The target is the ascorbate-specific PTS system EIIA component from Bacillales.

Target sequence: MGLIEFTTKNVELQVDAKDWEEAVRKSVSILEKNNHVNTEYVEHIIQNIDEYGPYILIHPGLAIPHSRPENGVNRIGFSLLTLSTPVYFSGSDNSVEVLISFSAVDNRNHLEIIKMIVDIVEHGLIEKLPDVHSIHELNELMEEVTFSE

Starting binder, a 92-residue minibinder and the first baseline: MKKKKILTKEELQEIEEEVYKKYKEKYGEEKASDAKPIFRFFSAYNNNGYPDKNAIDSVDVFKIYMELGFFDEEQVEIAEAFIEKVEEREKQ

Modelled complex:
């Protein structure tokens, strides 16, 4: 995971959300608080999902909220949010418990971020993250992944 | 929609390898290696989209990524090659 750093500034664990839209808004709000994106960013993400469907679903249990750099990105950012209770997107049999929101400033950043997310998926971490309750536990789990780079 | 064959994970993996092999033959090993991240992205999604069909299948997601401008020119070429082969097999 060499490029992803999760700290108390960009991680929220065991969060309540009543539906997928609230989950997405809460995950992206972490980027907003850290000034990685402005408030229009999440509105573009929601609009894309409404128009095209849930393109942010890439793996059972995982959503990756993101949009284009011109839709309000200030700088590269990442957030991790885990849910206490899964949410569902319309028409999907797969629930979501983990949201990794990100902002990219160009296509190269976008690709680099996707590489890191795919590494998380390939190491089976998405299945383990819902059971993590502290930053300490999260850091121990993520140390296992840095070995594979 | 009603007449679509649902491809297995193995069939999707075969298509991924076929597209990769042809891309490597056309552009060489170094350029194919640089393109590996988009192939890994496809593989992550395809492994999780079948047989428990998502609301949007992998081909539709890749088309959305192209329409929203997330792929550069080379990635569009790869995605179009993948989509073409999937759609060909789905018609059988």
């Amino acid at each position: 995971m060499g490029l992803i750093e999760f700290t108390t500034k960009n991680v929220e664990l065991q969060v309540d959300a009543k539906d997928w839209e609230e989950a997405v808004r809460k995950s992206v709000s972490i980027l907003e608080k850290n000034n990685h994106v402005n408030t229009e960013y999440v509105e573009h993400i929601i609009q894309n999902i409404d128009e095209y469907g849930p393109y942010i679903l890439i793996h059972p249990g995982l959503a990756i909220p993101h949009s284009r750099p011109e839709n309000g990105v200030n700088r590269i950012g990442f957030s991790l949010l885990t849910l206490s209770t899964p949410v569902y997107f319309s028409g999907s049999d797969n629930s979501v418990e983990v949201l990794i929101s990100f902002s990219a400033v160009d296509n190269r950043n976008h690709l680099e971020i996707i590489k890191m997310i795919v590494d998380i998926v390939e190491h089976g971490l998405i299945e383990k993250l819902p059971d993590v309750h502290s930053i300490h536990e999260l850091n121990e789990l993520m140390e296992e992944v840095t070995f594979s780079e | 929609m009603k007449k679509k064959k649902i491809l297995t994970k193995e069939e999707l993996q075969e298509i991924e390898e076929e597209v990769y092999k042809k891309y490597k033959e056309k552009y060489g090993e170094e350029k194919a290696s640089d393109a590996k991240p988009i192939f890994r992205f496809f593989s992550a999604y395809n492994n999780n989209g079948y047989p428990d069909k998502n609301a949007i299948d992998s081909v539709d997601v890749f088309k959305i990524y192209m329409e929203l401008g997330f792929f550069d020119e080379e990635q569009v070429e790869i995605a179009e090659a993948f989509i073409e082969k999937v759609e060909e097999r789905e018609k059988q």

Every structure, contact and outcome described here is a model's prediction; none of it has been measured in an experiment.

### Y45F/E67A

Two binder positions change. Tyr45, on helix 2, rests against the target's Ile58. Glu67, on helix 3, hydrogen-bonds to the target's Tyr52 and lies against its ring. Is binding better after Y45F/E67A, or not?

Not. It's predicted to be worse, so the baseline stays as it is. The model doesn't place this variant reliably, so the new contacts can't be described. One likely factor is that alanine has no polar group with which to replace Glu67's hydrogen bond to Tyr52, though the two edits aren't separated.

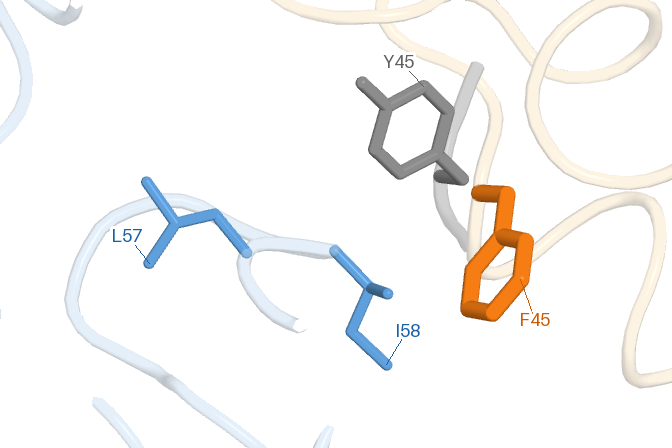
The Y45F edit on the binder, with the old side chain in gray, the new one in orange and the target's Leu57 and Ile58 in blue. These views use one predicted model apiece and draw its polar contacts as dashes; the description keeps to bonds found in a majority of the models.

### R40E/Y45H/N48Y

Arg40, on the binder's helix 2, forms salt bridges with the target's Asp119 and Glu122. Tyr45 sits on Ile58, and Asn48, in the loop that follows, lies against His59. Could R40E/Y45H/N48Y boost the avidity of the binder for the target?

No, predicted binding likely stays level, and the baseline is kept. Glu40 gives up the salt bridges and lies along the target's Lys115 instead. His45 has no lasting contact, and Tyr48 only grazes the target. Elsewhere, the backbone of binder Phe70 picks up a hydrogen bond to Asn107, and Phe71 reaches Leu111. These gains may offset the losses, including the acid-base pairing at position 40.

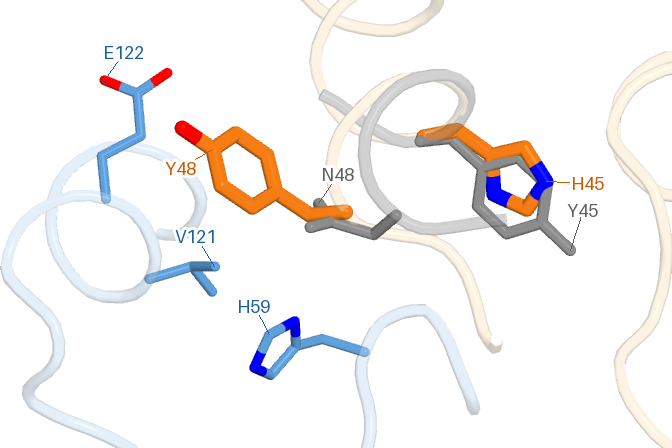
The N48Y and Y45H edits, with the old binder laid onto the new pose, near the target's His59, Val121 and Glu122.

### F41L/K53R/E67T

Phe41, on helix 2 of the binder, covers the target's Ile114. Lys53, in a loop, has no lasting contact, and Glu67 again holds Tyr52 by a hydrogen bond. Does F41L/K53R/E67T sacrifice binding strength?

Yes, predicted strength is sacrificed, and the baseline stands. The model is again unsure of the pose, so nothing firm can be said about the new side chains. Leucine is nonpolar like phenylalanine but smaller and not aromatic, so it may cover Ile114 less well. The edits at 53 and 67 could also contribute.

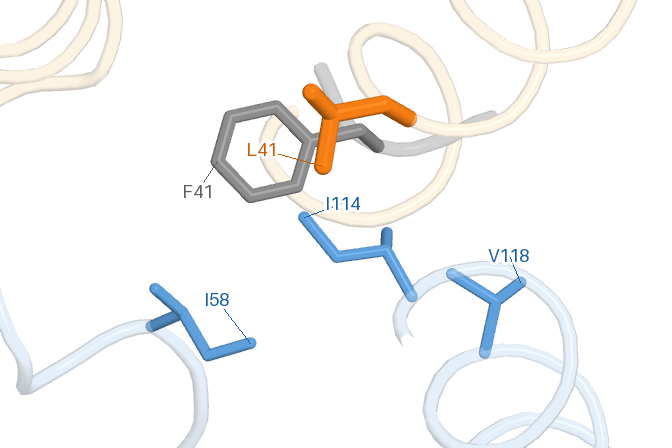
The F41L edit, facing the target's Ile58, Ile114 and Val118.

### Y45I/N54F/Q75H

Tyr45 touches the target's Ile58. Asn54, in a binder loop, only grazes Gly91, Ser92 and Asn94, and Gln75, on helix 4, brushes Leu111. Would the Y45I/N54F/Q75H variant be preferred over the baseline for engaging the target?

Yes, it's predicted to bind better, and all three edits carry forward into a new baseline. Ile45 keeps the contact with Ile58, while His75 has no steady partner. The visible change is at Phe54, which now lies against the target's Leu57, His59, Pro60 and Asn94. A large nonpolar ring probably buries more surface here than asparagine did, but the gain belongs to the three edits together.

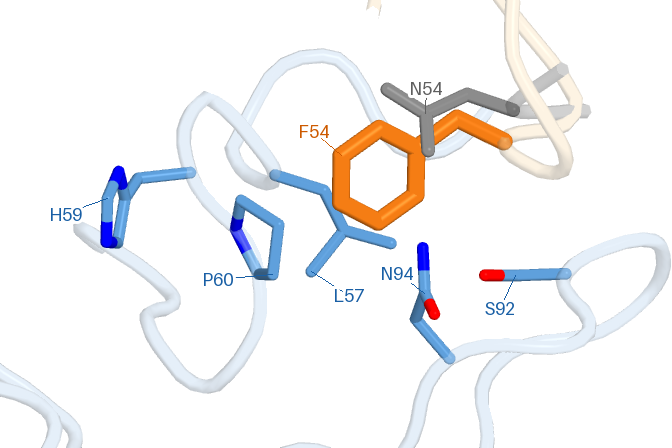
The N54F edit, beside the target's Leu57, His59, Pro60, Ser92 and Asn94.

### F41Q/Y50M

In the current baseline, Phe41 covers the target's Ile114 and Val118. Tyr50, in a loop, uses its side chain to hydrogen-bond to the backbone of Leu57 and also touches Ile58. In the computational model, does F41Q/Y50M tighten or loosen the complex with the target?

It loosens the predicted complex, by a large margin, and the baseline remains. Gln41 still reaches Ile114 but loses Val118. Met50 moves to Pro60 and can't replace the tyrosine's hydrogen bond. New hydrogen bonds to Asn107, from the backbone of Gly69 and from Asp72, don't rescue the variant. A polar glutamine is probably a poor match for the nonpolar pair under position 41.

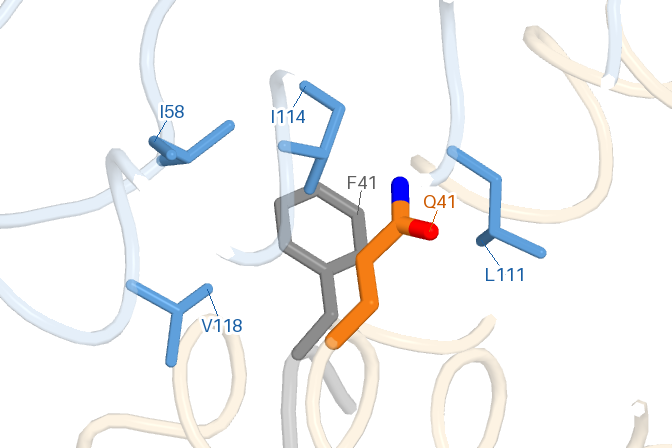
The F41Q edit, near the target's Ile58, Leu111, Ile114 and Val118.

### A44I/Y65N/L68M/E74I

Ala44, on helix 2, only skims the target's Val121. On helix 3, Tyr65 hydrogen-bonds to the backbone of Tyr55 and lies against Tyr55 and His66, while Leu68 nestles among Asn48, Tyr52 and Tyr55. Glu74, on helix 4, touches nothing steadily. What is the expected binding outcome of A44I/Y65N/L68M/E74I?

Probably improved binding. All four edits carry forward. Ile44 now covers Val118 and Val121, plausibly because its larger nonpolar side chain fills space that alanine left open. Asn65 keeps the bond to Tyr55's backbone and adds one to His66. Met68 keeps its three neighbors and gains a backbone-to-backbone hydrogen bond with Arg68. Ile74 still touches nothing, and Phe54 loses His59 and Pro60. No single edit can claim the gain.

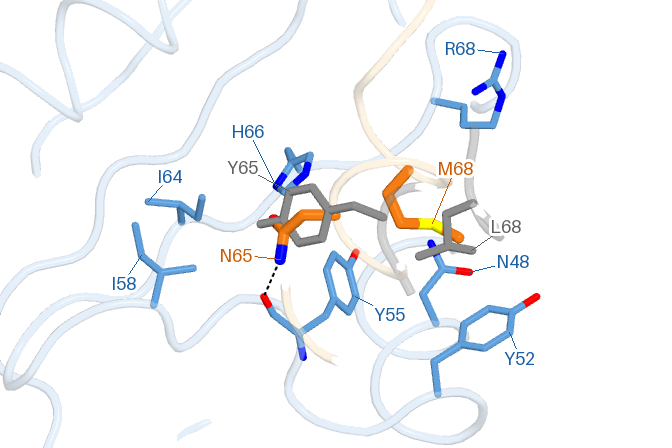
The L68M and Y65N edits, among the target's Asn48, Tyr52, Tyr55, Ile58, Ile64, His66 and Arg68.

### I44W/I64T

The new Ile44 covers the target's Val118 and Val121. Ile64, on the binder's helix 3, sits between Tyr52 and Tyr55. Is binding better after I44W/I64T, or not?

Not. It's predicted to be far worse, and the baseline holds. Trp44 actually touches more of the target: Ile58, His59, Val118, Val121 and Glu122. But the whole pose shifts, and Phe41 loses Ile64 and Val118. Thr64 keeps Tyr52 and loses Tyr55. Tryptophan may simply be too bulky for position 44, though I64T could share the blame.

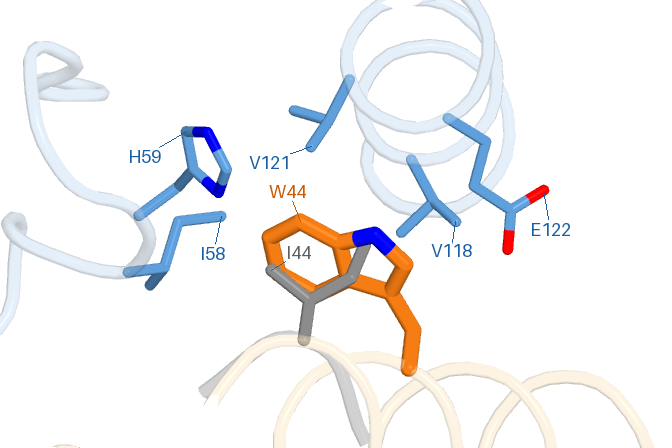
The I44W edit, against the target's Ile58, His59, Val118, Val121 and Glu122.

### V61I/G69L/F70Y

Val61, on helix 3, lightly brushes the target's Tyr55, Leu57 and Ile58. In the loop after that helix, Gly69 makes a backbone hydrogen bond to His110, and Phe70 lies against His110. Could V61I/G69L/F70Y boost the avidity of the binder for the target?

No, predicted binding likely stays level, and the edits are dropped. Ile61 behaves like valine. Leu69 gains a nonpolar side chain that reaches His66, Phe102, His110 and Ile114, but the backbone bond to His110 goes. Tyr70 moves to Asn107, and binder Asn48 loses His59 and Pro60. The gains and losses may roughly cancel.

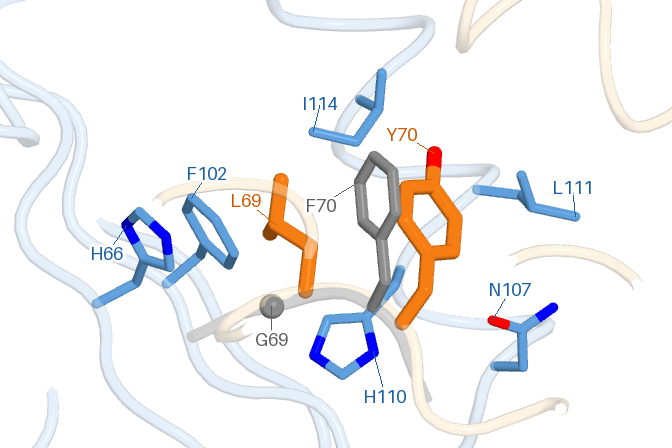
The F70Y and G69L edits, near the target's His66, Phe102, Asn107, His110, Leu111 and Ile114.

### D34M/M68T

Asp34, at the binder's helix 2, touches the target's Leu111. Met68 lies against Asn48, Tyr52 and Tyr55, with its backbone bonded to that of Arg68. Does D34M/M68T sacrifice binding strength?

Yes, some predicted strength is sacrificed, and the baseline stays. Met34 still meets Leu111, so little changes there. Thr68 keeps Tyr55 and the backbone bond and adds a hydrogen bond to His66, but it loses Asn48 and Tyr52. The shorter side chain probably covers too little of the target, although the two edits were made together.

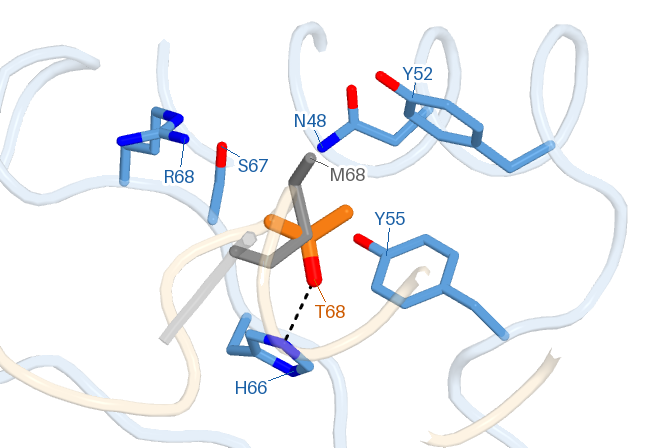
The M68T edit, among the target's Asn48, Tyr52, Tyr55, His66, Ser67 and Arg68.

### R40Y/F41N/H75K

Arg40 lies on the target's Val118 and pairs with Asp119 and Glu122. Phe41 now covers Ile58, Ile64, Ile114 and Val118, and His75 touches Leu111. Would the R40Y/F41N/H75K variant be preferred over the baseline for engaging the target?

No, the baseline is predicted to bind far better, and it remains. The model gives no trustworthy placement, so the new contacts stay unknown. Asparagine is small and polar, which probably suits the nonpolar patch beneath position 41 badly. How much the other two edits matter can't be told.

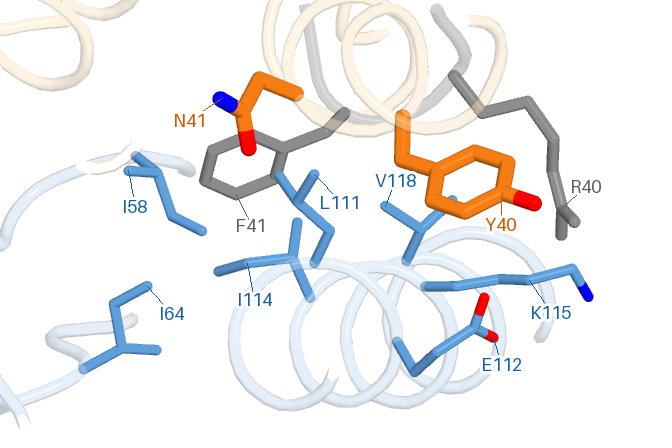
The R40Y and F41N edits, near the target's Ile58, Ile64, Leu111, Glu112, Ile114, Lys115 and Val118.

### F41Y/Y50V/F71W

Phe41 covers the same four nonpolar target residues. Tyr50 hydrogen-bonds to the backbone of Leu57, and Phe71, in the loop before helix 4, touches Pro69, Asp106 and His110. In the computational model, does F41Y/Y50V/F71W tighten or loosen the complex with the target?

Neither; the predicted strength is about unchanged, and the baseline is kept. Tyr41 holds on to Ile64, Ile114 and Val118, losing only Ile58. Val50 has no steady contact. Trp71 meets His110 and Ile114, and its backbone bonds to Asn107. Keeping an aromatic ring at position 41 may be why this variant holds level.

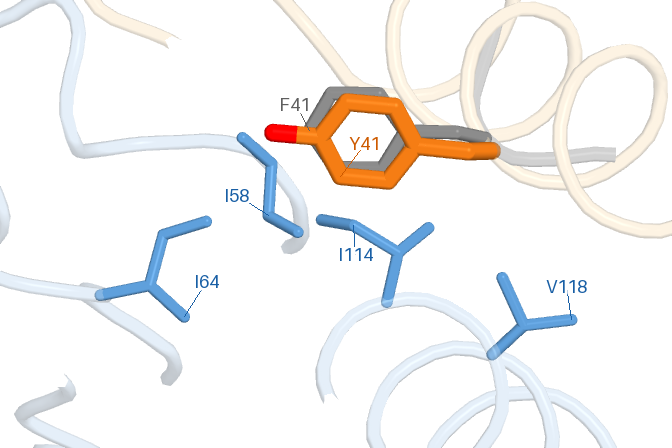
The F41Y edit, over the target's Ile58, Ile64, Ile114 and Val118.

### A55P/E67K

Ala55, in the loop between helices 2 and 3, has no steady target contact. Glu67 is now held by a backbone hydrogen bond to Arg68. What is the expected binding outcome of A55P/E67K?

Probably improved binding, and both edits carry forward. Yet neither edited position changes its contacts: Pro55 still touches nothing steadily, and Lys67 keeps the same backbone bond. The gains appear next door, where binder Phe54 reaches Leu57 and Asn94 and Ile56 reaches Gly53. Proline restricts a loop's flexibility, which might help, but the contacts don't settle the cause.

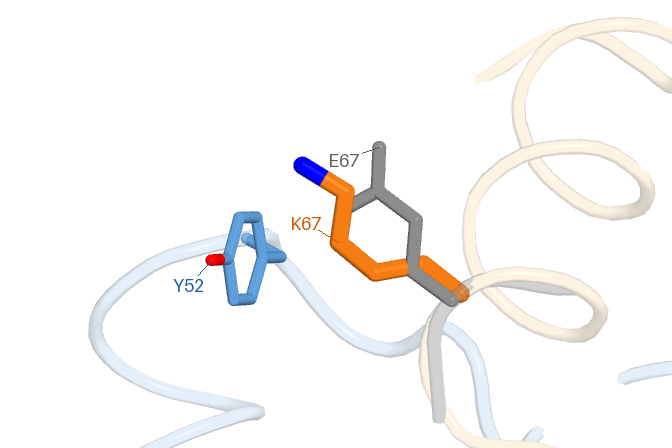
The E67K edit, near the target's Tyr52.

### F41L/I44Q/I56V

Phe41 covers Ile58, Ile64, Ile114 and Val118, and Ile44 covers Val118 and Val121. Ile56, in the loop, rests on the target's Gly53 and Pro54. Is binding better after F41L/I44Q/I56V, or not?

Not. It's predicted to be far worse, and the baseline stays. Leu41 keeps only Ile58 and Ile114, Gln44 keeps only Val121, and Val56 loses both partners. Nonpolar cover shrinks at all three positions, which is the likely reason, though their shares can't be split.

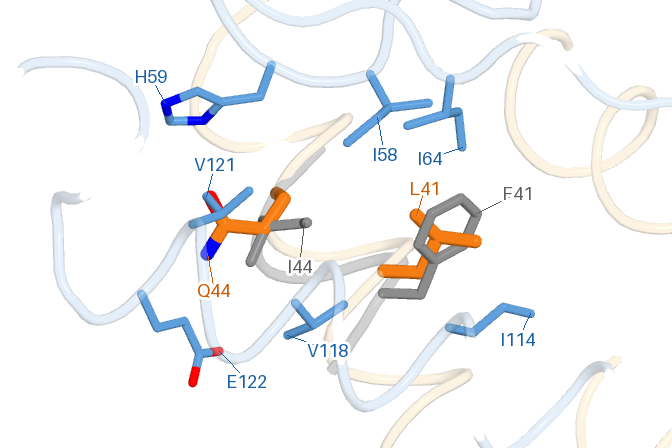
The I44Q and F41L edits, near the target's Ile58, His59, Ile64, Ile114, Val118, Val121 and Glu122.

### D52N/G69M/H75Q

Asp52, in a loop, touches nothing steadily. Gly69 makes a backbone hydrogen bond to the target's Arg68, and His75 hydrogen-bonds to Asn107. Could D52N/G69M/H75Q boost the avidity of the binder for the target?

Yes, it likely boosts predicted binding, and all three edits carry forward. Met69 keeps the backbone bond and lays a new side chain across His66, Phe102, His110 and Ile114. Gln75 keeps its bond to Asn107 and sits closer against it, while Asn52 stays free. The nonpolar surface added at position 69 is a plausible contributor, but the edits aren't tested apart.

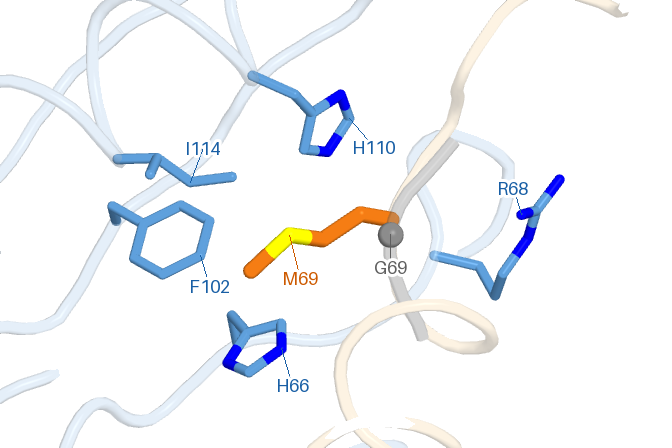
The G69M edit, among the target's His66, Arg68, Phe102, His110 and Ile114.

### I44V/N65H/F70W

Ile44 covers Ile58, Val118 and Val121, with a backbone bond to His59. Asn65 hydrogen-bonds to Tyr55's backbone and to His66. Phe70 touches Asp106 and Asn107, and its backbone bonds to His110. Does I44V/N65H/F70W sacrifice binding strength?

Yes, predicted strength is sacrificed, and the baseline remains. Val44 loses Ile58 and the bond to His59. His65 still touches Tyr55 and His66 but makes neither hydrogen bond. Trp70 reaches Pro69, Val105 and Asp106. The smaller side chain at 44 may leave some nonpolar surface uncovered, alongside the losses at 65.

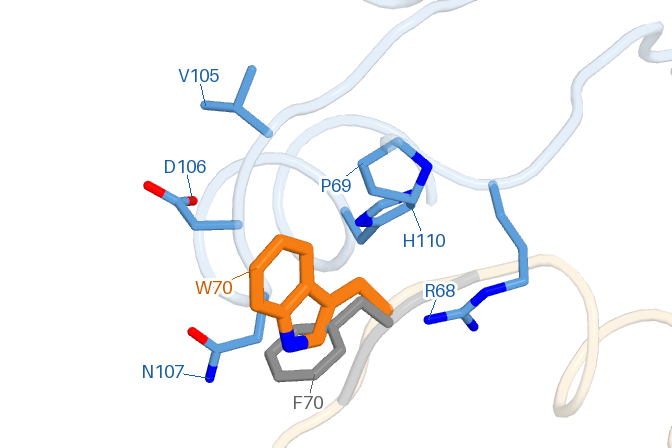
The F70W edit, near the target's Arg68, Pro69, Val105, Asp106, Asn107 and His110.

### I64F/N65D/K67E/F71Y

Ile64 sits on Tyr52 and Tyr55, and Asn65 makes its two hydrogen bonds. Lys67 bonds to Tyr52 and, through its backbone, to Arg68. Phe71 touches His110 and Ile114. Would the I64F/N65D/K67E/F71Y variant be preferred over the baseline for engaging the target?

No, the baseline is predicted to bind far better. Phe64 adds Asn48, and Tyr71 touches five target residues, yet the pose shifts. Asp65 scarcely meets the target, Glu67 loses Tyr52, and Phe54 lets go of Ile58, His59 and Pro60. The larger ring at 64 may not fit the space isoleucine fills, but four edits are entangled here.

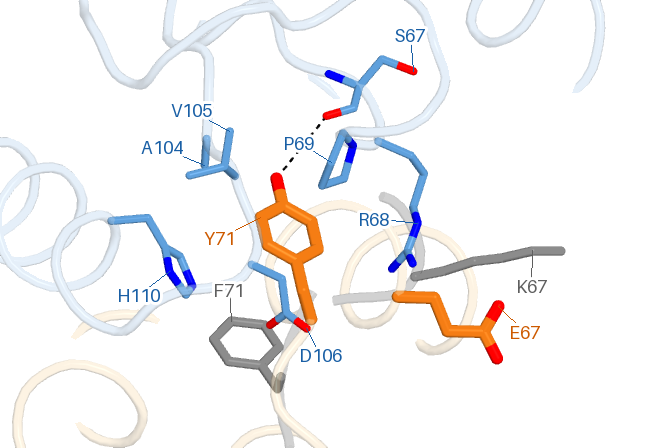
The F71Y and K67E edits, near the target's Ser67, Arg68, Pro69, Ala104, Val105, Asp106 and His110.

### The best design and what this target wants

The overall best is the D52N/G69M/H75Q variant, built on the earlier gains and predicted to bind far better than the start. Position 75 is back to its original glutamine.

Final binder: MKKKKILTKEELQEIEEEVYKKYKEKYGEEKASDAKPIFRFFSIINNNGYPNKFPIDSVDVFKINMKMMFFDEIQVEIAEAFIEKVEEREKQ

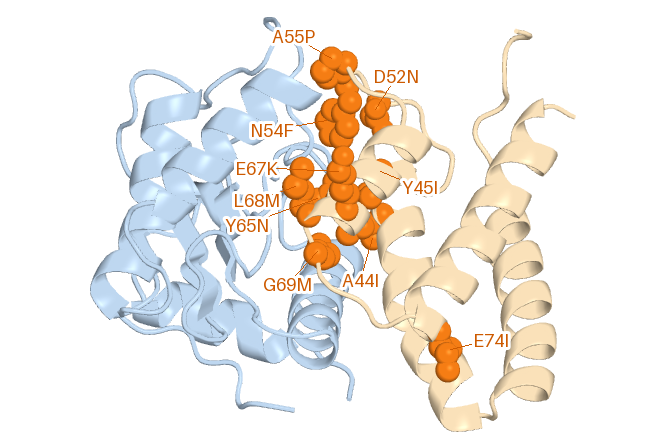
The whole final complex, with the target in pale blue, the binder in pale orange and the side chains that differ from the start as orange spheres.

The predictions favor a nonpolar core on helix 2. Position 41 wants an aromatic ring: Phe41 serves throughout and tyrosine holds level, while every variant with leucine, glutamine or asparagine there loses. Position 44 favors isoleucine; variants with valine, glutamine or tryptophan all fall behind. On helix 3, Ile64 suits the target's Tyr52 and Tyr55, and variants with threonine or phenylalanine do far worse. Met68 also fits there, better supported than threonine.

Around that core, Phe54 and Met69 add nonpolar cover, and Ile56 rests on Gly53 and Pro54. Asn65 offers hydrogen bonds to Tyr55's backbone and His66, and Gln75 to Asn107. Arg40 faces the acidic Asp119 and Glu122, which makes chemical sense, but a variant with glutamate there holds level, so its importance is unproven.

What to avoid, then, is a polar or undersized side chain over Ile114 and Val118, and bulk that shifts the pose. More contacts alone don't promise a better prediction. Since most edits came in groups, these are leanings to test one at a time.